The target was ribosomal silencing factor RsfS from Alloprevotella tannerae, or possibly one domain of it. The site, approached by an antibody Fv, spanned a set of strands and the neighbouring loops and helices. No measured affinities support the outcomes below; they and the structures are all predictions.

Target sequence: MNSTPEIVNTIVQGMQEKKAFDVTIVDLRKIDTAPAEYFVLCNAGSPQQVEAVAGSVSDETRKALNERPAAAAGLDNAQWVAMDYGTVMVHIFLPEMREFYALESLWEDAEIKEIPNQD

Starting design: VH: QVQLVQSGAEVKKPGSSVKVSCKASGYTFDKYSISWVRQAPGQGLEYLGIIIIVFDETNYNEKFKGRVTITADKSTSTAYMELSSLRSEDTAVYYCARDPPIPIPYIDGFDVWGQGTMVTVSS VL: DVVMTQSPLSLPVTLGQPASISCRSSQSIKPTLLYNSLYWFQQRPGQSPRRLIYKISNRDSGVPDRFSGSGSGTDFTLKISRVEAEDVGVYYCMQDTEGPPTFGQGTKLEIK

This is the structural model for those sequences.
Amino acid sequence: MNSTPEIVNTIVQGMQEKKAFDVTIVDLRKIDTAPAEYFVLCNAGSPQQVEAVAGSVSDETRKALNERPAAAAGLDNAQWVAMDYGTVMVHIFLPEMREFYALESLWEDAEIKEIPNQD
Amino acid sequence: QVQLVQSGAEVKKPGSSVKVSCKASGYTFDKYSISWVRQAPGQGLEYLGIIIIVFDETNYNEKFKGRVTITADKSTSTAYMELSSLRSEDTAVYYCARDPPIPIPYIDGFDVWGQGTMVTVSS
Amino acid sequence: DVVMTQSPLSLPVTLGQPASISCRSSQSIKPTLLYNSLYWFQQRPGQSPRRLIYKISNRDSGVPDRFSGSGSGTDFTLKISRVEAEDVGVYYCMQDTEGPPTFGQGTKLEIK
């Protein structure tokens, strides 16, 4: 059984493999009303890259952890993809969608960790 | 306050089409979807489809695919449902309801409903 | 499509007494973070539906605590601990997990 930190780290690796940017971990564990323990958010620059990032996250979690998402949404148009890993929700956005929905600000008391962009 | 206000009742002949409007106010229209549901007289509720406004995408109940068209006009915050090739069994009250753009647990659907639009198809 | 079957279809109740409405699905309802599992709606005479319960057991804002939802798998229940005159109407369950959202046939609650 994989720990939530292992799942989060593997998701981040999958995002970085396809050059997702503004990768952000939202820690919700101290928030009683939150639906998950973590959100892991990122941006991709095009629908094609959003799709590639989603595939990379899926491949990396399967390869490294034998984990598969319980559900996924938004794959058809790939402007905003959500992937449900039980305790962790993955969100992959075009930048305009990320700003518009501002999911990381839904709970003001959440702890935010920004992962430096690679290079 | 969040409201969905629909167009008025319509009487139609078989074989024609009807277009019902649903005007939203009190929230950011683009951030939500609009779903359509109908209710025949004395009957239960039946889902027609959804427009996901931010993506400009629709999904239709397969039962109605080919006859139903759902659109939205962001500039007027108004969604539309058009049903073609009307039959007497399409006589119903048609409702719009607010729904999330992706089915996610922190945005629950069908929270606000329009007042309904009666469409009567005369035989 | 998932078929939702309600019972009873007609429910006469004496004021102040409890009421219980059953909803059974043709497939198991398995909640995920992405999909709400089961809703209950109230439709008062001449009005549009109003959401009462979402995610099986969560009451909407403004819904009295005499309403409660429960269940799992294929069997779900809406209970009203003490029926009041304002509770008259038709109650619908709805699943939103697979395929199109589908509703039960409705249960008409009336005061004896």
């Amino acid at each position: 059984m994989n720990s939530t930190p292992e799942i989060v780290n593997t998701i981040v690796q999958g995002m970085q493999e396809k050059k997702a940017f503004d990768v952000t971990i939202v820690d919700l564990r101290k928030i009683d009303t939150a639906p998950a323990e973590y959100f892991v958010l990122c941006n991709a620059g095009s629908p094609q890259q959003v799709e590639a990032v989603a595939g990379s996250v899926s491949d990396e979690t399967r390869k490294a952890l034998n984990e598969r998402p319980a559900a996924a949404a938004g794959l058809d148009n790939a402007q905003w993809v959500a992937m449900d890993y039980g305790t962790v929700m993955v969100h992959i956005f075009l930048p305009e969608m990320r700003e518009f929905y501002a999911l990381e600000s839904l709970w003001e008391d959440a702890e935010i960790k920004e992962i430096p962009n690679q290079d | 306050q969040v409201q969905l206000v629909q167009s008025g009742a319509e009487v139609k002949k078989p074989g024609s089409s009807v277009k019902v409007s649903c005007k939203a106010s009190g929230y950011t229209f683009d951030k939500y979807s609009i779903s359509w549901v109908r209710q025949a007289p004395g009957q239960g509720l039946e889902y027609l489809g959804i427009i996901i406004i931010v993506f400009d995408e629709t999904n239709y109940n397969e039962k109605f695919k080919g006859r139903v068209t759902i659109t939205a006009d962001k500039s007027t915050s108004t969604a539309y449902m058009e049903l073609s090739s009307l039959r007497s069994e399409d006589t119903a009250v048609y409702y719009c309801a607010r729904d999330p753009p992706i089915p996610i647990p922190y945005i629950d659907g069908f929270d606000v409903w329009g007042q309904g639009t009666m469409v009567t198809v005369s035989s | 499509d998932v078929v939702m079957t309600q019972s009873p279809l007609s429910l006469p109740v004496t004021l102040g007494q409890p009421a219980s409405i059953s909803c059974r699905s043709s497939q198991s309802i398995k909640p995920t973070l992405l999909y709400n599992s089961l809703y209950w709606f109230q439709q008062r005479p001449g009005q549009s539906p109003r959401r009462l319960i979402y995610k099986i057991s969560n009451r909407d804002s403004g819904v009295p605590d005499r309403f409660s939802g429960s269940g799992s798998g294929t069997d779900f229940t809406l209970k009203i601990s003490r029926v009041e005159a304002e509770d008259v109407g038709v109650y619908y369950c709805m699943q939103d997990t697979e395929g199109p959202p589908t509703f039960g046939q409705g249960t008409k609650l009336e005061i004896k």

Residues were numbered sequentially along each chain, not by an antibody scheme. Antibody residues are marked VH or VL, and all others belong to the target. Each step was made from, and compared with, the best design so far, called the reference.

Step 1 made VH Phe55→Asp in CDR-H2, where the ring had rested against target Asn77, Gln79 and Met97. Predicted binding was about unchanged, and the reference was kept. The aspartate only grazed Leu75, Asp76 and Gln79, while VH Glu57 lost its hydrogen bond to Asn77 and lay near the like-charged Asp76. The contacts did not explain why these losses cost so little.

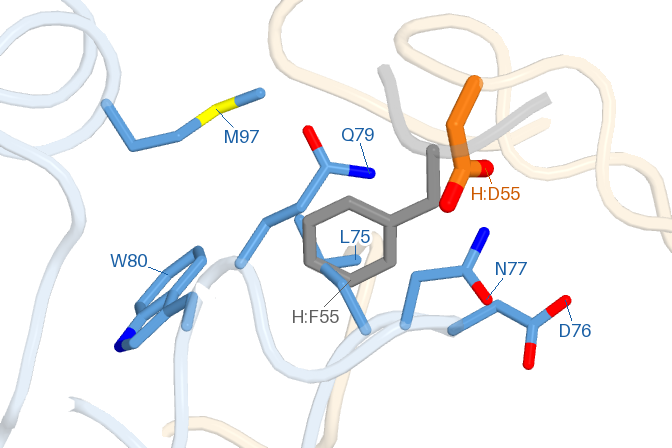
VH Phe55→Asp near Asn77, Gln79 and Met97, with the old side chain gray, the new one orange and target residues blue. Each close-up shows one of several predicted models, with close polar atoms joined by dashes; the description keeps to bonds found in a majority of the models.

Step 2 introduced VL Leu33→Phe in CDR-L1. The leucine had touched Pro35, Ala36, Asp84 and Met89, and its backbone had hydrogen-bonded to Asp84. The variant was a much poorer predicted binder and was dropped. It could not be placed reliably on the target; the ring may have been too bulky for the space that leucine filled.

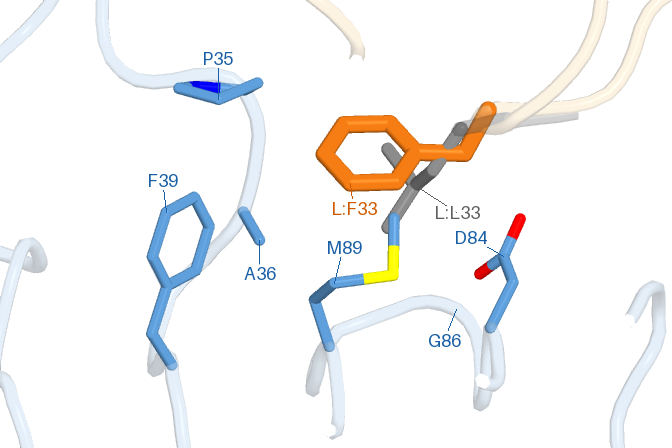
VL Leu33→Phe beside target Pro35, Ala36, Asp84 and Met89.

Step 3 paired VH Pro101→Asp with VH Phe110→Leu, both in CDR-H3. The proline had lain against target Tyr101, whereas the phenylalanine had no consistent target contact. The pair was expected to reduce affinity and was not kept. No dependable model of the complex emerged. A charge at a nonpolar contact, or weaker support for the loop, could have been responsible.

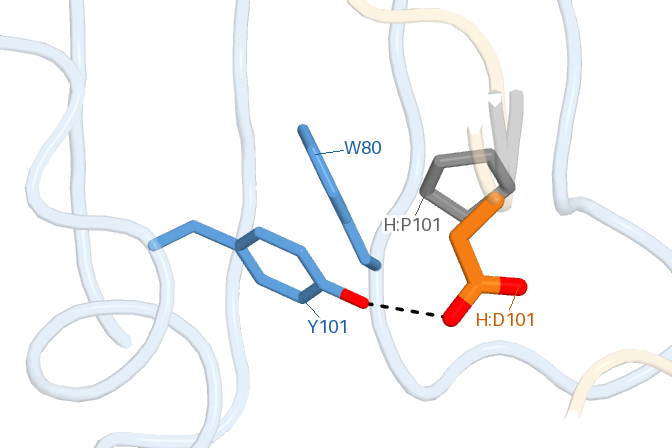
VH Pro101→Asp with target Trp80 and Tyr101.

In step 4, VH Lys31→Ile in CDR-H1 accompanied VH Pro101→Leu. The lysine had lain along target Phe100 and Tyr101, hydrogen-bonding to the backbone of the former and, through its own backbone, to the latter. The proline had also touched Tyr101. This was a far poorer predicted binder, and the reference stood. Its binding mode was uncertain. Isoleucine lacks lysine's hydrogen-bonding amine, and removing the proline may have loosened CDR-H3, but the effects could not be separated.

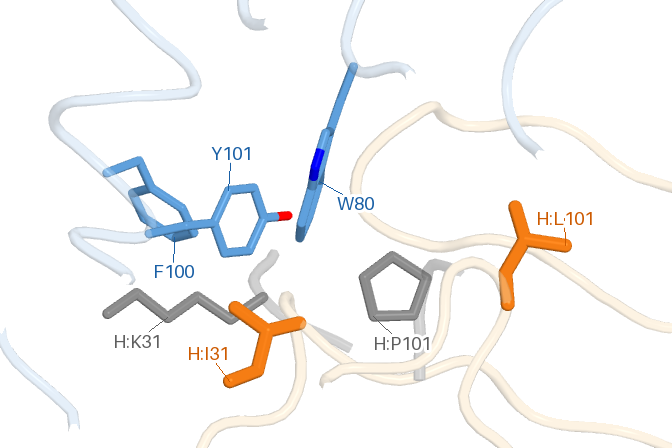
VH Lys31→Ile and VH Pro101→Leu near target Trp80, Phe100 and Tyr101.

Step 5 combined VH Val54→Leu, at a contact with Met97 and Phe100, and VL Tyr35→Trp, at a contact with Ala71. A reduction in affinity was expected, and both edits were discarded. The new contacts could not be assigned. Both side chains grew, so either might have crowded its surroundings.

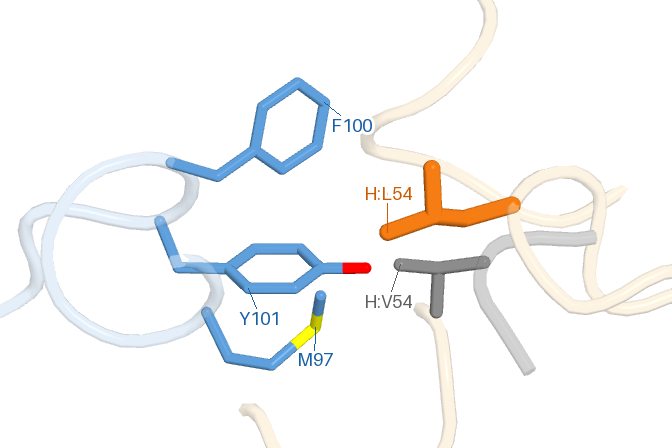
VH Val54→Leu beside target Met97, Phe100 and Tyr101.

Step 6 made VH Lys31→Arg and VH Tyr106→Gly. The lysine had engaged target Phe100 and Tyr101; the CDR-H3 tyrosine had touched Pro35, Phe39 and Trp107 and hydrogen-bonded to His91. The result was a poorer predicted binder and was set aside. No reliable placement was obtained. Losing the ring and its hydroxyl was a plausible cause, although the arginine may have contributed.

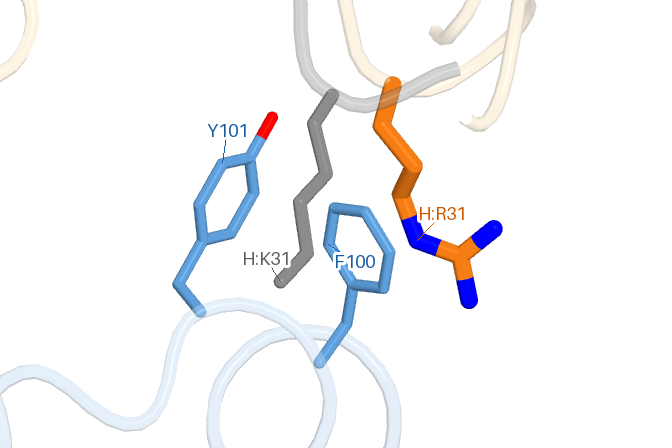
VH Lys31→Arg with target Phe100 and Tyr101.

Step 7 tested VH Phe55→Leu, at the contact with Asn77, Gln79 and Met97. The edit was expected to reduce affinity, leaving the reference in place. The bound arrangement was unresolved. Loss of the ring alone seemed an insufficient explanation, since aspartate had been tolerated here.

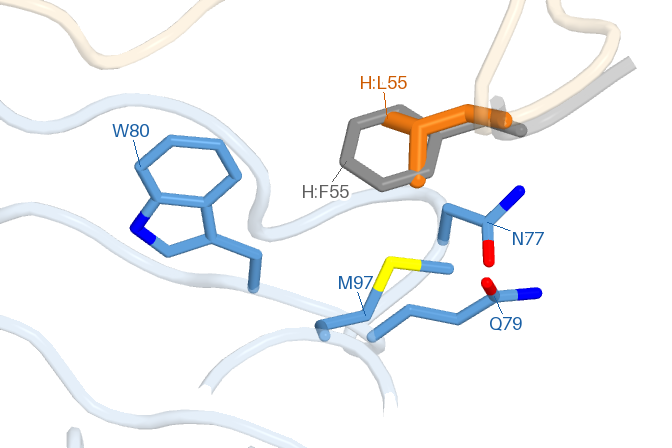
VH Phe55→Leu near target Asn77, Gln79, Trp80 and Met97.

Step 8 changed adjacent CDR-H3 residues through VH Pro103→Met and VH Ile104→Phe. The proline had made no persistent contact, and the isoleucine had touched Trp80. This variant was a better predicted binder and became the reference. The methionine lay across Ala73, Gly74, Trp80 and Ala82, and the phenylalanine reached target Trp80, Tyr101, Leu103 and Leu106. VH Ile102 shifted from Trp80 to Ala73, and VH Phe55 left Asn77. Together, the edits probably covered more of the nonpolar surface between strands and helices.

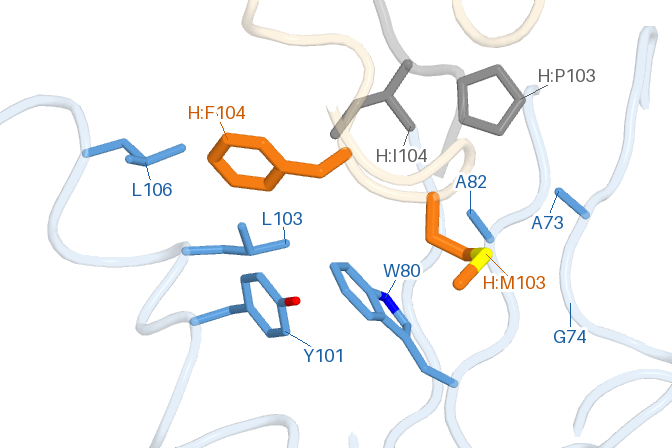
VH Pro103→Met and VH Ile104→Phe near target Ala73, Trp80, Tyr101 and Leu106, with the old binder overlaid on the new pose.

Step 9 applied VH Lys31→Arg and VH Tyr106→Gly to this new reference. The lysine's contacts had been as before, while the tyrosine had additionally packed against target His91 and Leu103. The pair was expected to reduce affinity sharply and was rejected. Again the complex could not be modelled with confidence. The added CDR-H3 contacts apparently could not compensate for the missing ring, the arginine, or both.

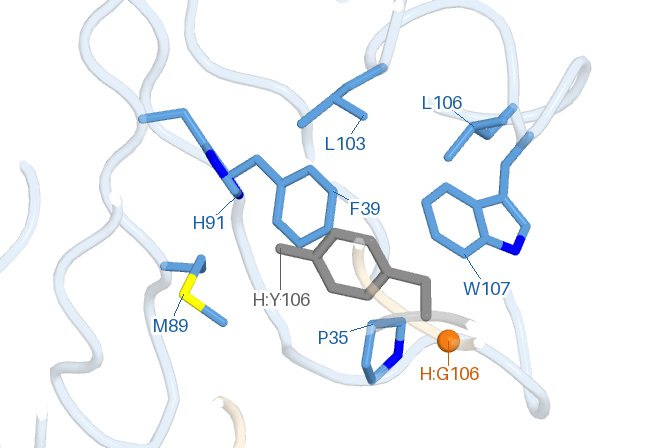
VH Tyr106→Gly among target Pro35, Phe39, His91, Leu103 and Trp107.

Step 10 joined VH Lys31→Arg, at target Phe100 and Tyr101, to the reversion VH Met103→Pro, at Ala73, Gly74, Trp80 and Ala82. It gave a much poorer predicted binder, which was not retained. The arginine touched both aromatic residues and hydrogen-bonded to their backbones, but the proline reached only Ala73. VH Tyr106 lost Phe39 and His91, although VH Phe55 regained Asn77 and VH Ile102 regained Trp80. The losses suggested that the methionine mattered, but arginine was never tested alone.

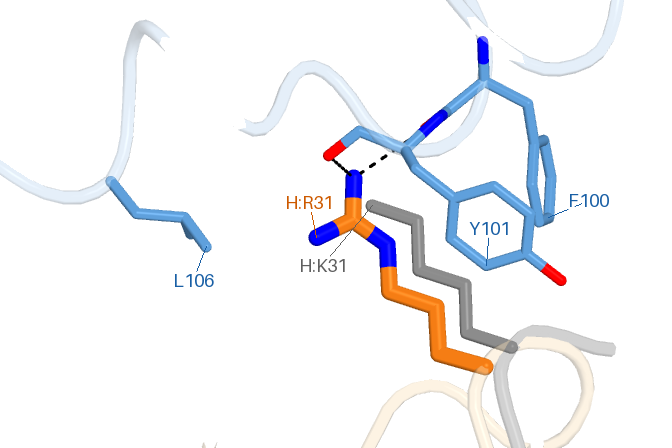
VH Lys31→Arg beside target Phe100, Tyr101 and Leu106.

Step 11 made VH Pro105→His at a CDR-H3 position with no stable target contact in the reference. Affinity was expected to fall, so the proline stayed. The histidine touched Pro35, Phe39 and Met89, while VH Phe55 lost contact with Trp80. A polar ring may have suited this nonpolar patch poorly, or the proline may have held the loop in shape.

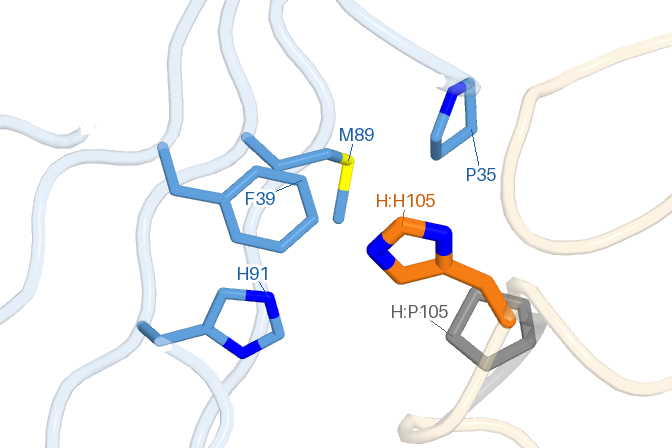
VH Pro105→His with target Pro35, Phe39, Met89 and His91.

Step 12 combined VH Glu57→His and VH Tyr106→Leu. The glutamate had hydrogen-bonded to Asn77, and the tyrosine to His91 from within its largely hydrophobic surroundings. The variant was a far poorer predicted binder and was dropped. Its position on the target remained uncertain. Leucine could supply neither the aromatic ring nor the hydroxyl, though disruption at Asn77 might also have counted.

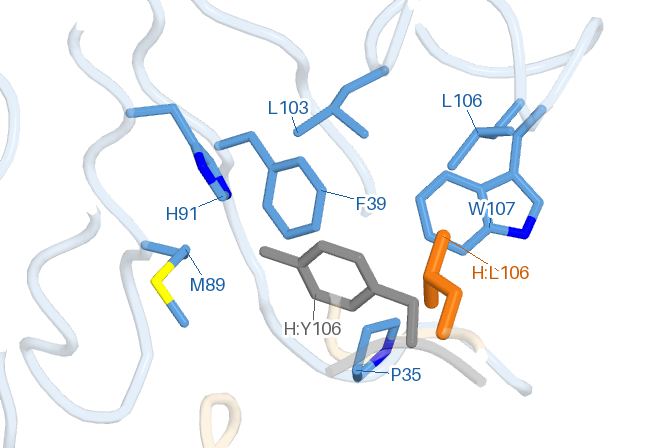
VH Tyr106→Leu among target Pro35, Phe39, His91, Leu103 and Trp107.

Step 13 introduced VH Ile102→Pro in CDR-H3, where the isoleucine had rested on Ala73. The edit was expected to enhance affinity and was carried into the reference. The proline only brushed Ala73, and VH Glu57 came near the like-charged Asp76, so contacts did not account for the gain. Proline may instead have stiffened the loop in its bound shape.

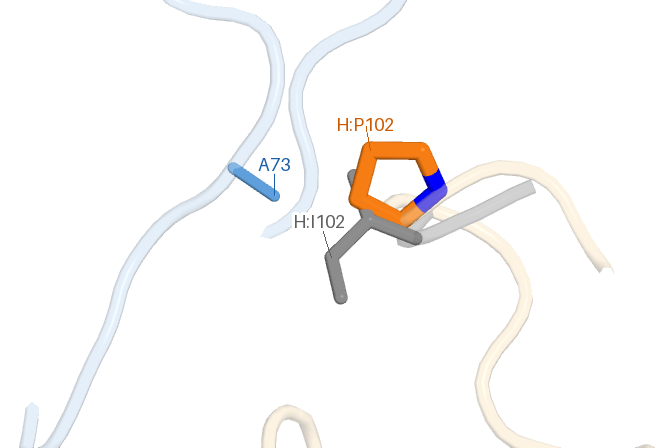
VH Ile102→Pro beside target Ala73.

Step 14 made VH Phe104→Trp and VL Leu34→Tyr. The phenylalanine had touched target Trp80, Tyr101, Leu103 and Leu106. The leucine had contacted Ala71, Ala72, Ala82, Asp84 and Met89, with a backbone hydrogen bond to Asp84. A large reduction in affinity was expected, and the reference was kept. The tryptophan retained only Tyr101, and the tyrosine lost Ala71 and Ala72. The backbone bonds from VL positions 33 and 34 to Asp84 both disappeared, and VH Tyr106 left target Leu103. One or both larger rings probably disturbed a close fit.

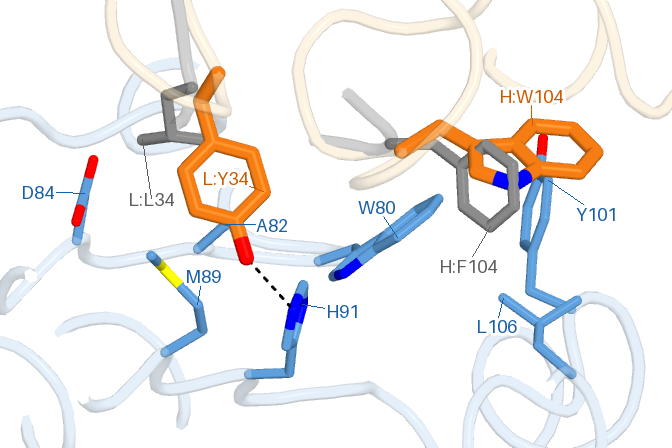
VH Phe104→Trp and VL Leu34→Tyr near target Trp80, Ala82, Asp84, Met89 and Tyr101.

The best design overall came from step 13 and carried VH Ile102→Pro, VH Pro103→Met and VH Ile104→Phe. It was a far better predicted binder than the starting design, and its interface was modelled with moderate confidence.

Final design: VH: QVQLVQSGAEVKKPGSSVKVSCKASGYTFDKYSISWVRQAPGQGLEYLGIIIIVFDETNYNEKFKGRVTITADKSTSTAYMELSSLRSEDTAVYYCARDPPPMFPYIDGFDVWGQGTMVTVSS VL: DVVMTQSPLSLPVTLGQPASISCRSSQSIKPTLLYNSLYWFQQRPGQSPRRLIYKISNRDSGVPDRFSGSGSGTDFTLKISRVEAEDVGVYYCMQDTEGPPTFGQGTKLEIK

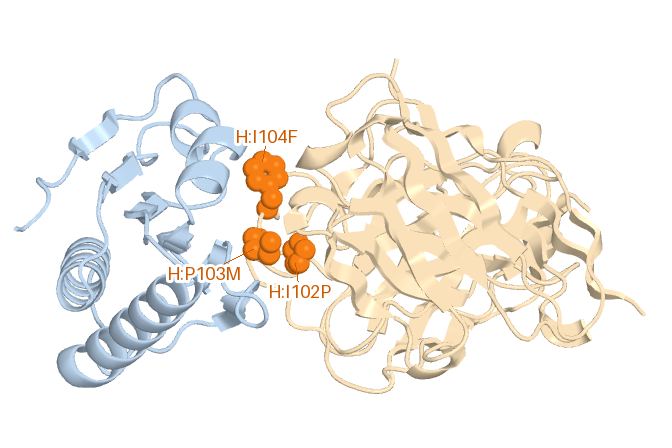
The whole final complex, with the target pale blue, the binder pale orange and side chains that differ from the start as orange spheres.

Overall, the predictions favored closely fitted nonpolar side chains on a proline-rich CDR-H3. The preferred combination had flexible VH Met103 over target Ala73, Trp80 and Ala82, aromatic VH Phe104 between Trp80 and the helical residues, and VH Tyr106 offering a ring to Pro35 and Phe39 and a hydrogen bond to His91. Proline was favored at VH 102 and 105, and possibly 101. Around this core, VH Lys31 engaged target Phe100 and Tyr101, VH Val54 and VH Phe55 met Met97, and aliphatic VL Leu33 and VL Leu34 covered Met89 while their backbones bonded to Asp84. The predictions disfavored phenylalanine at VL 33, leucine at VH 55 and histidine at VH 105. On the less certain evidence of paired edits, they also argued against replacing VH Lys31, VH Met103 or VH Tyr106, and against enlarging VH 54, VH 104, VL 34 or VL 35.